# Swapping side chains on a minibinder for a tRNA-modifying enzyme

A tryptophan on a helix of tRNA-uridine aminocarboxypropyltransferase, from Arcobacter sp. CECT 8986, offers its broad ring to a 65-residue minibinder.

Target sequence: MLTQREFCYKCNRPQSSCMCKFINSFDTNTKFVILMHPKEHRKTKNGTGKLTSLQLKNSEIFVGIDFSNHKKINEYIKEYNCFVLYPHKEAIQLNSTSLKQKDCNKKILLFIIDSTWPCSKRMLKLSTNLNSLKKVSFISNQLSNFKFKTQPSDYCLSTIESTKTILELLNHHKIENIEKSKLDTFLLPFEKLVEYQITCSHKSEVRYKSPTI

Starting binder: NFSEEEIGQIFDYITDKGGMPFAAVNILYELKKYYPSVYKRVMQMYKEDGEEAPTEEEIDAALNQ

Modelled complex:
């Protein structure tokens, strides 16, 4: 029987590239549900949705396109004050406006769509239960931040960066009271994974260099 | 100003970053407003790749929040 190589049971990565030791997970009153398109689920190198869910104890990932008959999601829509994080003309702009809670007995649930733009449009069109929910958005200076990034193609933080910004805005509106240390280290596991991947590339190149005399 | 290499990196970022429709729409809005020649190049890259771009109405809706 072939033994499986050393794999982390939490993230299912080889132990050599496991970044779980850099995860400083925390709980929130807000529940996060990451709705991942199957195309994005297959993109392990560039996806940050799994790292986001590992940082957030009160989160879940569902993979699919049409969630209109999804039992658990429909139960959540009844149980929580639900919002979809999505650009929309009538979206609540979280930078300036808090999320209104008319039922103080229901906690907030944010649906995060993890897909490309055209995939997200199809997911919402088919998932009529989600499409009828209120939308929440935020404005960031992403283009100006982009010019300060060293290698955007190697720096895949859009889901995890956006989630960090959402958490900061939820703190600003006093919906959450997350410790600053948790927010400051939210991106750390991904940053360490990128550092590790760069180091592995350099070690491979050094392996082919001339031996010392 | 953005070099051709940087324009390619912007395109890869907005198309390969699943789960963040904000990234695509917000960056396209900023390009349309402040860097229209880059915007036109990026929209051409969507067409060349066969990737569906946000419509002009969808990009403009990000402005009206």
């Amino acid at each position: 029987m072939l033994t499986q190589r050393e794999f982390c049971y939490k993230c299912n990565r080889p132990q050599s590239s496991c970044m779980c030791k850099f995860i400083n997970s925390f709980d929130t009153n807000t529940k996060f549900v990451i709705l991942m398109h199957p195309k994005e689920h297959r993109k392990t190198k560039n996806g940050t949705g799994k790292l986001t869910s590992l940082q957030l104890k009160n989160s879940e990932i569902f993979v699919g396109i049409d969630f209109s008959n999804h039992k658990k999601i429909n139960e959540y829509i009844k149980e929580y004050n639900c919002f979809v994080l999505y650009p929309h003309k009538e979206a609540i702009q979280l930078n300036s406006t808090s999320l209104k809670q008319k039922d103080c007995n229901k906690k907030i649930l944010l649906f995060i769509i993890d897909s490309t733009w055209p995939c997200s449009k199809r997911m919402l069109k088919l998932s009529t239960n989600l499409n009828s929910l209120k939308k929440v958005s935020f404005i960031s200076n992403q283009l100006s931040n982009f010019k300060f990034k060293t290698q955007p193609s190697d720096y895949c933080l859009s889901t995890i960066e956006s989630t960090k910004t959402i958490l900061e805005l939820l703190n600003h509106h006093k919906i959450e009271n997350i410790e600053k240390s948790k927010l400051d280290t939210f991106l750390l596991p991904f940053e360490k994974l990128v550092e590790y991947q760069i180091t592995c590339s350099h070690k491979s190149e050094v392996r082919y260099k001339s031996p010392t005399i | 100003n953005f070099s051709e290499e940087e324009i390619g990196q912007i395109f890869d970022y907005i198309t390969d970053k699943g789960g963040m429709p904000f990234a695509a729409v917000n960056i396209l809005y900023e390009l349309k407003k402040y860097y229209p020649s880059v915007y036109k190049r990026v929209m051409q890259m969507y067409k060349e790749d066969g990737e569906e771009a946000p419509t002009e109405e969808e990009i403009d809706a990000a402005l009206n929040q």

That tryptophan is the target's W117, and the binder's P21, V25, P54 and E58 gather around it. Other binder residues cover the target's L143 and F146. All structures and effects here come from computation, not measurement. Each trial changes the baseline, meaning the best design so far.

## Trial 1: P21→S

The binder's P21, in helix 2, rests against target residues Y86, W117 and S120. Against the baseline, P21→S likely loses on predicted binding and is dropped. No reliable pose emerges, so contacts cannot explain the loss, though proline's compact, rigid ring may matter.

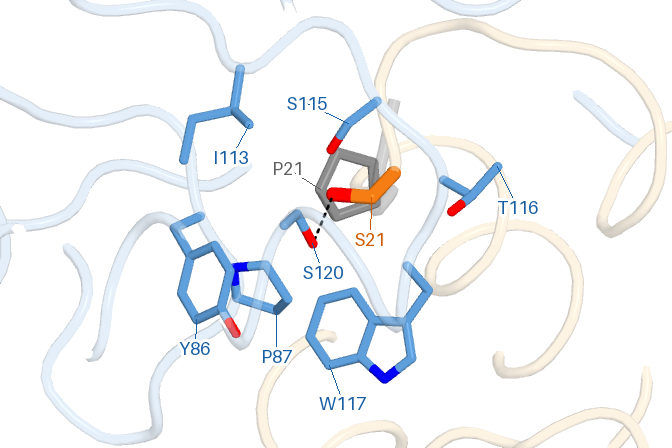
P21→S near target Y86, W117 and S120, with the old side chain gray, the new one orange and target residues blue. Each close-up shows one of several predicted models, with close polar atoms joined by dashes; a bond that most other predictions lack is treated as absent in the text.

## Trial 2: A23→F

A23, in the binder's helix 2, only grazes target Q142 and S158. The swap to phenylalanine is predicted to be affinity-neutral, so alanine stays. The ring lies against target Q142, a polar partner that may offer it little.

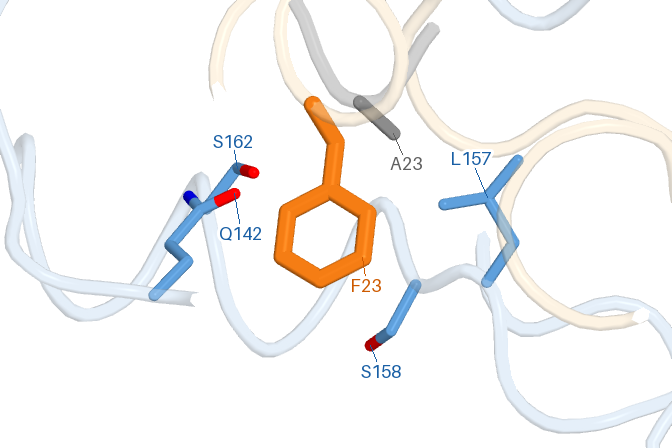
A23→F with target Q142, L157, S158 and S162.

## Trial 3: Y35→R

The binder's loop residue Y35 leans on target L143. With Y35→R, the modelled association seems to hold, and the baseline is unchanged. Arginine hydrogen-bonds to the target's Y155 and K149 backbone in a shifted pose. Binder F2 finds new partners while I10 and Y13 leave target F146, so gains and losses may cancel.

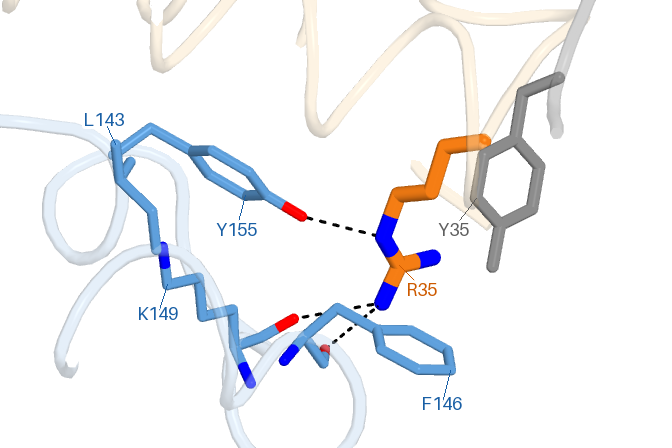
Y35→R with target L143, F146, K149 and Y155.

## Trial 4: I10→M

I10, in the binder's helix 1, touches target F146. If methionine replaces it, binding is expected to stay flat, so isoleucine remains. Methionine meets the same ring, suggesting that either hydrophobic side chain serves.

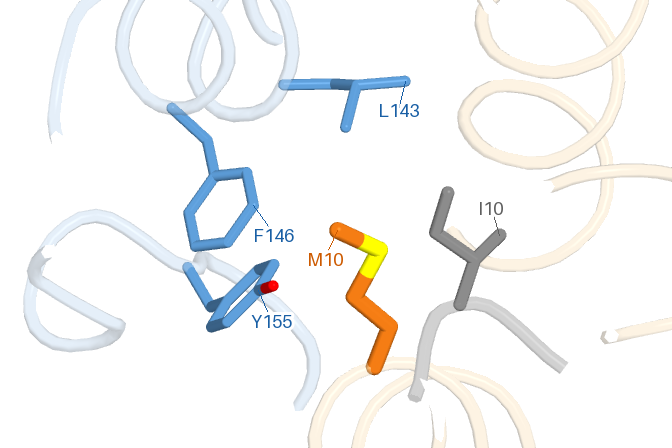
I10→M with target L143, F146 and Y155.

## Trial 5: M20→N

M20, in the binder loop before helix 2, lies against target S158, T159 and S162. As modelled, M20→N appears to leave binding unaffected and is not kept. Asparagine hydrogen-bonds to target S162 and the backbone of L157 and S158, plausibly making up for the lost packing.

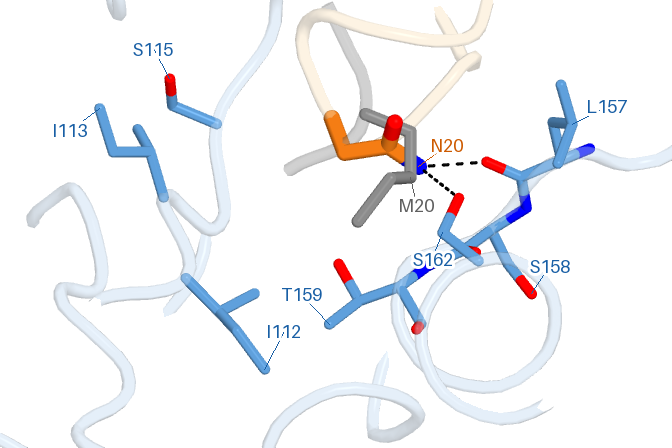
M20→N with target L157, S158, T159 and S162.

## Trial 6: D16→Q and A24→V

The binder's D16, in helix 1, forms a salt bridge with target K43, while A24, in helix 2, just brushes target W117. Against the baseline, the pair likely wins on predicted binding, and both swaps are carried forward.

A backbone hydrogen bond from Q16 to target K43 replaces the salt bridge, and V24 still hardly reaches the tryptophan. Elsewhere, binder I27 gains target L157, while binder M20 and A61 lose target S158 and K89, respectively. A subtle repacking may be responsible, but neither swap can be credited alone.

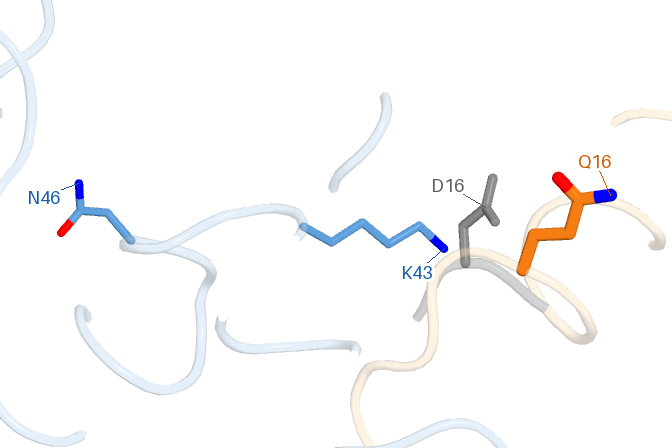
D16→Q with target K43 and N46.

## Trial 7: E30→D

E30, in the binder's helix 2, touches target N141 and L143 and hydrogen-bonds to the L143 backbone. The prediction marks E30→D as affinity-reducing, so glutamate stays. Aspartate keeps the L143 interactions but misses N141, and binder E52 leaves target P118. Since the charge is unchanged, shorter reach or aspartate's weaker preference for helices may be the cause.

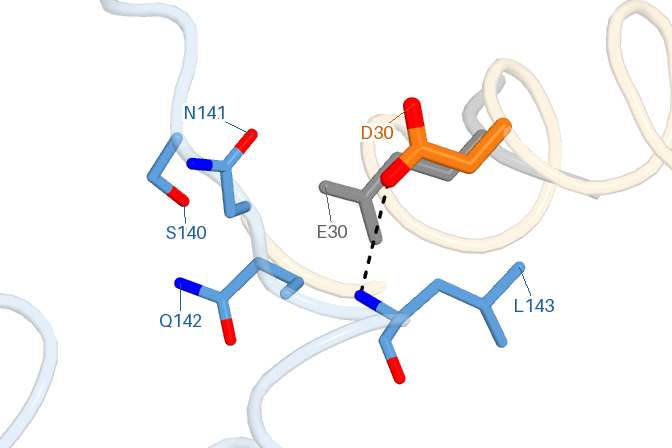
E30→D with target N141, Q142 and L143.

## Trial 8: F22→L

The binder's F22, in helix 2, sits among target L85, Y86, P87 and F138. With F22→L, the computed association seems to improve, and leucine joins the baseline. It contacts target P87, S137 and F138, while neighbouring binder M20 trades target T159 for F138. The smaller side chain may let both residues settle around that aromatic ring.

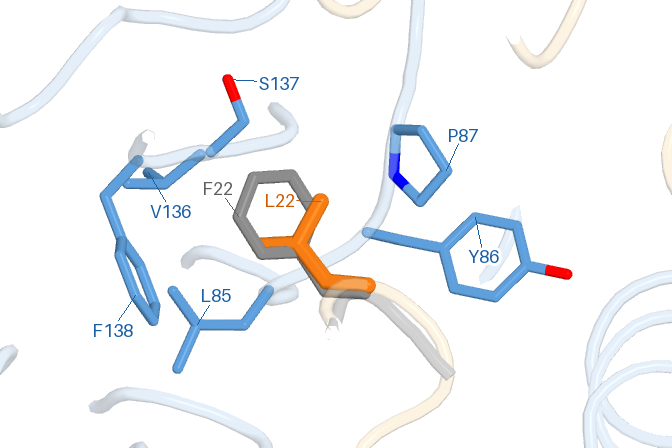
F22→L with target L85, Y86, P87, S137 and F138.

## Trial 9: P21→F

Binder P21 now nestles among target Y86, I113, W117 and S120. If phenylalanine takes its place, binding is predicted to fall sharply, so proline stays. The binder cannot be placed with confidence, leaving crowding by the large ring as only a guess.

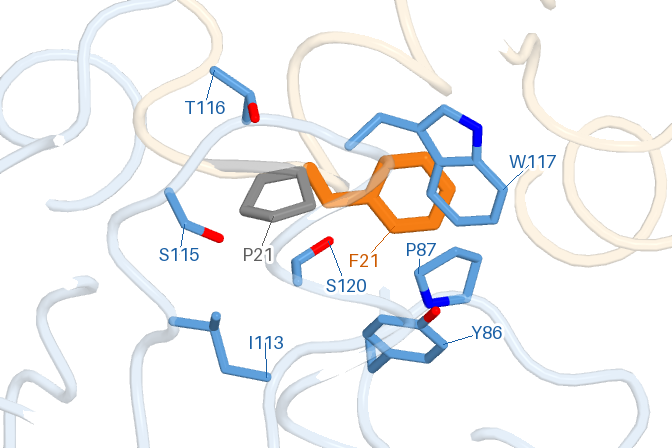
P21→F with target Y86, I113, W117 and S120.

## Trial 10: G18→K and N26→W

The binder's loop residue G18 skims target E40, D114, S115 and T116, and N26, in helix 2, hydrogen-bonds to the backbone of target F138. Modelled together, the swaps appear to impair binding severely, and both are dropped.

In a shifted pose, K18 scarcely reaches target S158. W26 keeps the hydrogen bond and adds target I139 and L143, but binder M20 leaves target F138 and binder K17 loses its salt bridge to target D154. Lost glycine flexibility or added tryptophan bulk could be to blame; this trial cannot separate them.

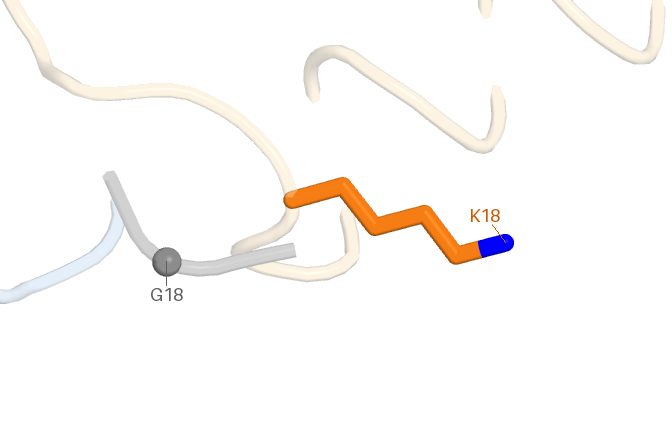
G18→K, with the old binder laid onto the new pose and no target residue near enough to draw.

## Trial 11: P21→V

Valine now replaces binder P21, which touches target Y86, I113, W117 and S120. Against the baseline, this swap likely loses on predicted binding and is set aside. Valine keeps those partners and adds target S115 and a backbone hydrogen bond with I113, although binder K17 loses its salt bridge. The local contacts do not explain the loss, which may reflect proline's role in shaping the backbone.

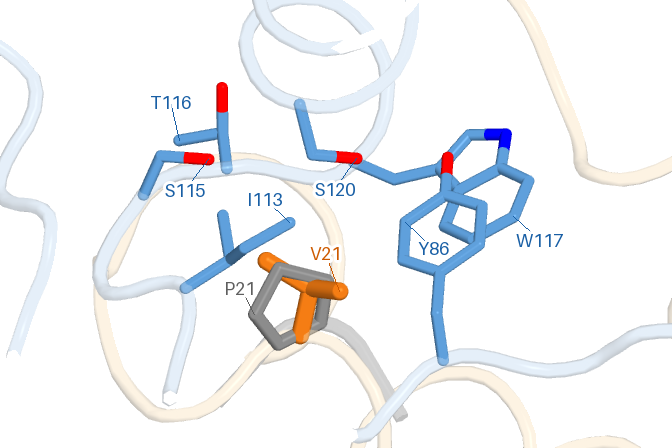
P21→V with target Y86, I113, S115, W117 and S120.

## Trial 12: A23→M

In the current baseline, binder A23 touches target L157. The swap to methionine is computed to be affinity-enhancing and is kept. M23 reaches target F138 and S162, binder V24 settles against target W117, and binder N64 hydrogen-bonds to the backbone of target K89. A flexible chain may fill space that alanine cannot reach and phenylalanine fits less well, though phenylalanine was tried on an earlier baseline.

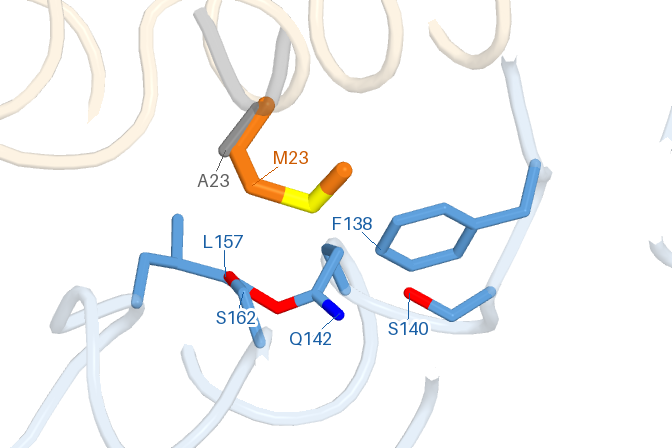
A23→M with target F138, Q142, L157 and S162.

## Trial 13: L31→V

L31, in the binder's helix 2, presses on target L143. With L31→V, the predicted association seems to deteriorate, so leucine remains. Valine still touches L143, but binder N1, Y13 and N64 lose contacts with target K147, C156 and K89, respectively. Shorter and branched near the backbone, valine may support the helix and its position less well.

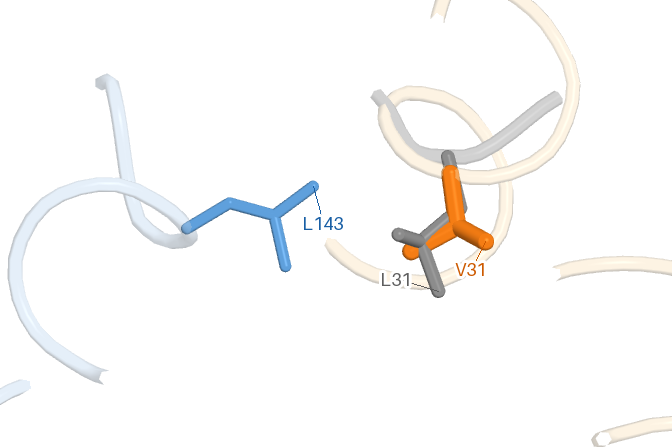
L31→V with target L143.

## Trial 14: Y13→A

The binder's Y13, in helix 1, lies against target F146, C156 and L157 and hydrogen-bonds to the backbone of C156, L157 and S158. If it becomes alanine, binding is expected to go up, and the swap enters the baseline.

A13 retains only target F146, so the contacts do not account for the gain. Perhaps tyrosine's bulk carries a cost in this baseline. A well-connected side chain is not necessarily a helpful one.

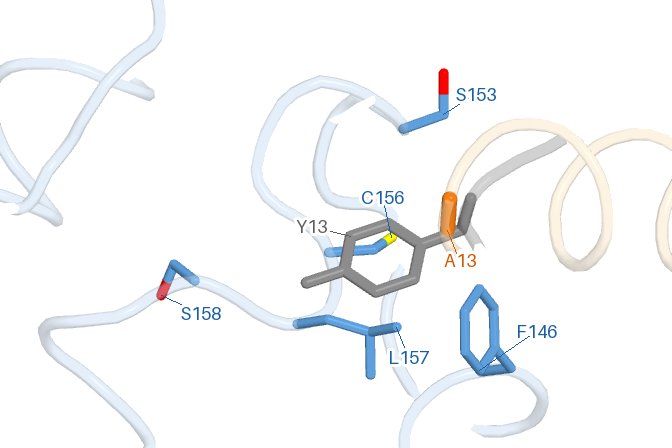
Y13→A with target F146, C156, L157 and S158.

## Trial 15: E52→D

The binder's loop residue E52 rests on target P118. In the model, E52→D appears to leave binding unaffected, and glutamate is retained. Aspartate makes the same contact, so the extra length seems unnecessary here.

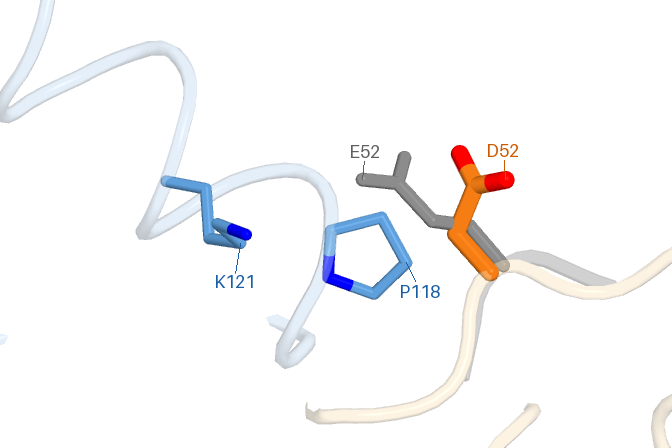
E52→D with target P118 and K121.

## Trial 16: P21→F

This swap returns on a baseline that now carries M23 and A13, with binder P21 against target I113, W117 and S120. It likely loses on predicted binding by a wide margin and is again dropped. Phenylalanine contacts target Y86, P87 and W117. Binder G19 loses its backbone hydrogen bond with target S115, and binder M20 leaves target F138 and I166, suggesting that the ring pries the preceding loop away.

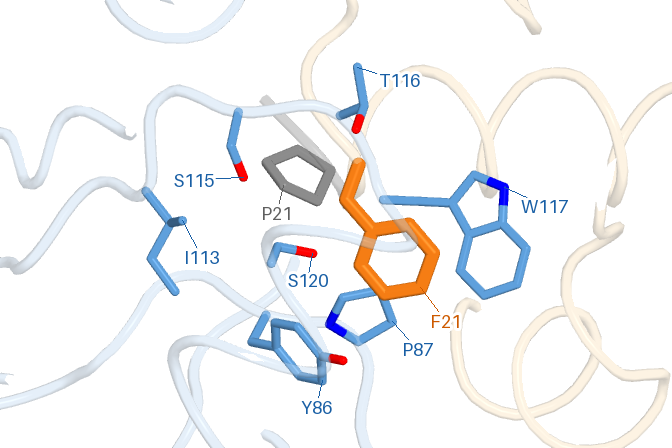
P21→F with target Y86, P87, I113, S115 and W117.

## Trial 17: I27→E

I27, in the binder's helix 2, is surrounded by target Q142, L143, F146 and L157. The prediction for I27→E is strongly affinity-reducing, so isoleucine stays. The pose shifts, with glutamate forming a salt bridge to target K149 and touching Y155, while binder F2 and I10 leave target L143 and F146, respectively. The largely hydrophobic patch probably cannot accommodate a charge.

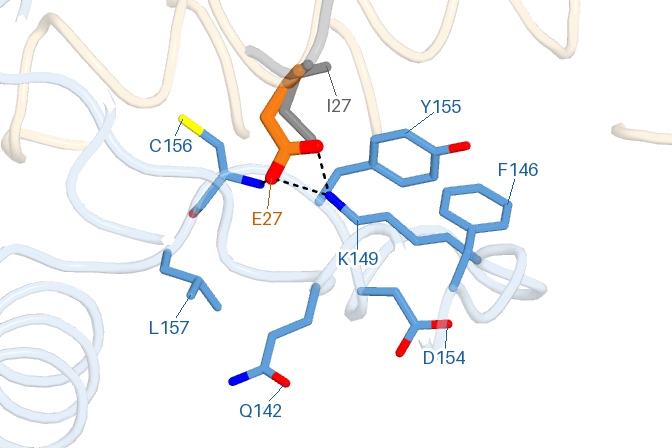
I27→E with target Q142, F146, K149, Y155 and L157.

## Trial 18: I10→L

Binder I10 still lies against target F146. With I10→L, the modelled association seems to hold, and the baseline stands. Leucine keeps that contact, and binder E6 gains a salt bridge to target K147 without evident benefit. As with methionine, the exact hydrophobic shape seems unimportant.

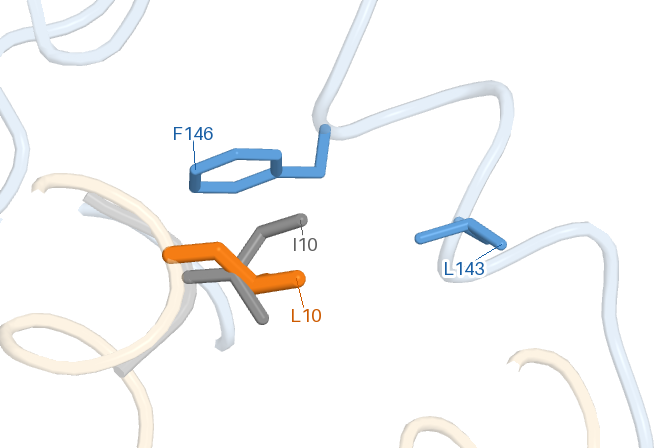
I10→L with target L143 and F146.

## The design with Y13→A, D16→Q, F22→L, A23→M and A24→V

The best design is the baseline from trial 14. It has a confidently modelled interface and is predicted to bind far better than the start.

Final binder: NFSEEEIGQIFDAITQKGGMPLMVVNILYELKKYYPSVYKRVMQMYKEDGEEAPTEEEIDAALNQ

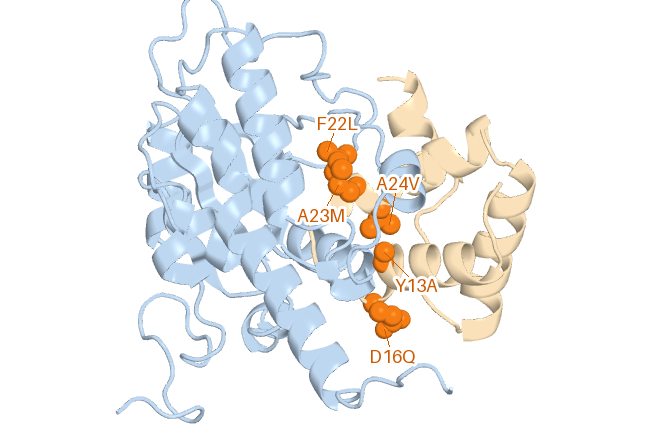
The whole final complex, with the target pale blue, the binder pale orange and side chains that differ from the start as orange spheres.

## What this target wants from a binder

The predictions favor an interface built on binder helix 2. Beside target W117, they prefer proline at binder position 21 over serine, valine and especially phenylalanine. Around target F138, they favor aliphatic side chains, with leucine at 22 and methionine at 23. Near target L143, they favor hydrophobic isoleucine at 27 and the full reach of glutamate at 30 and leucine at 31.

In binder helix 1, alanine is preferred to tyrosine at 13, and glutamine at 16 is supported only as a pair with helix 2's valine at 24. Position 10 accepts isoleucine, leucine or methionine, and positions 20, 35 and 52 each tolerate the alternative tried.

The predictions argue against bulk at binder position 21, a negative charge at 27, shorter side chains at 30 or 31, and lysine at 18 combined with tryptophan at 26.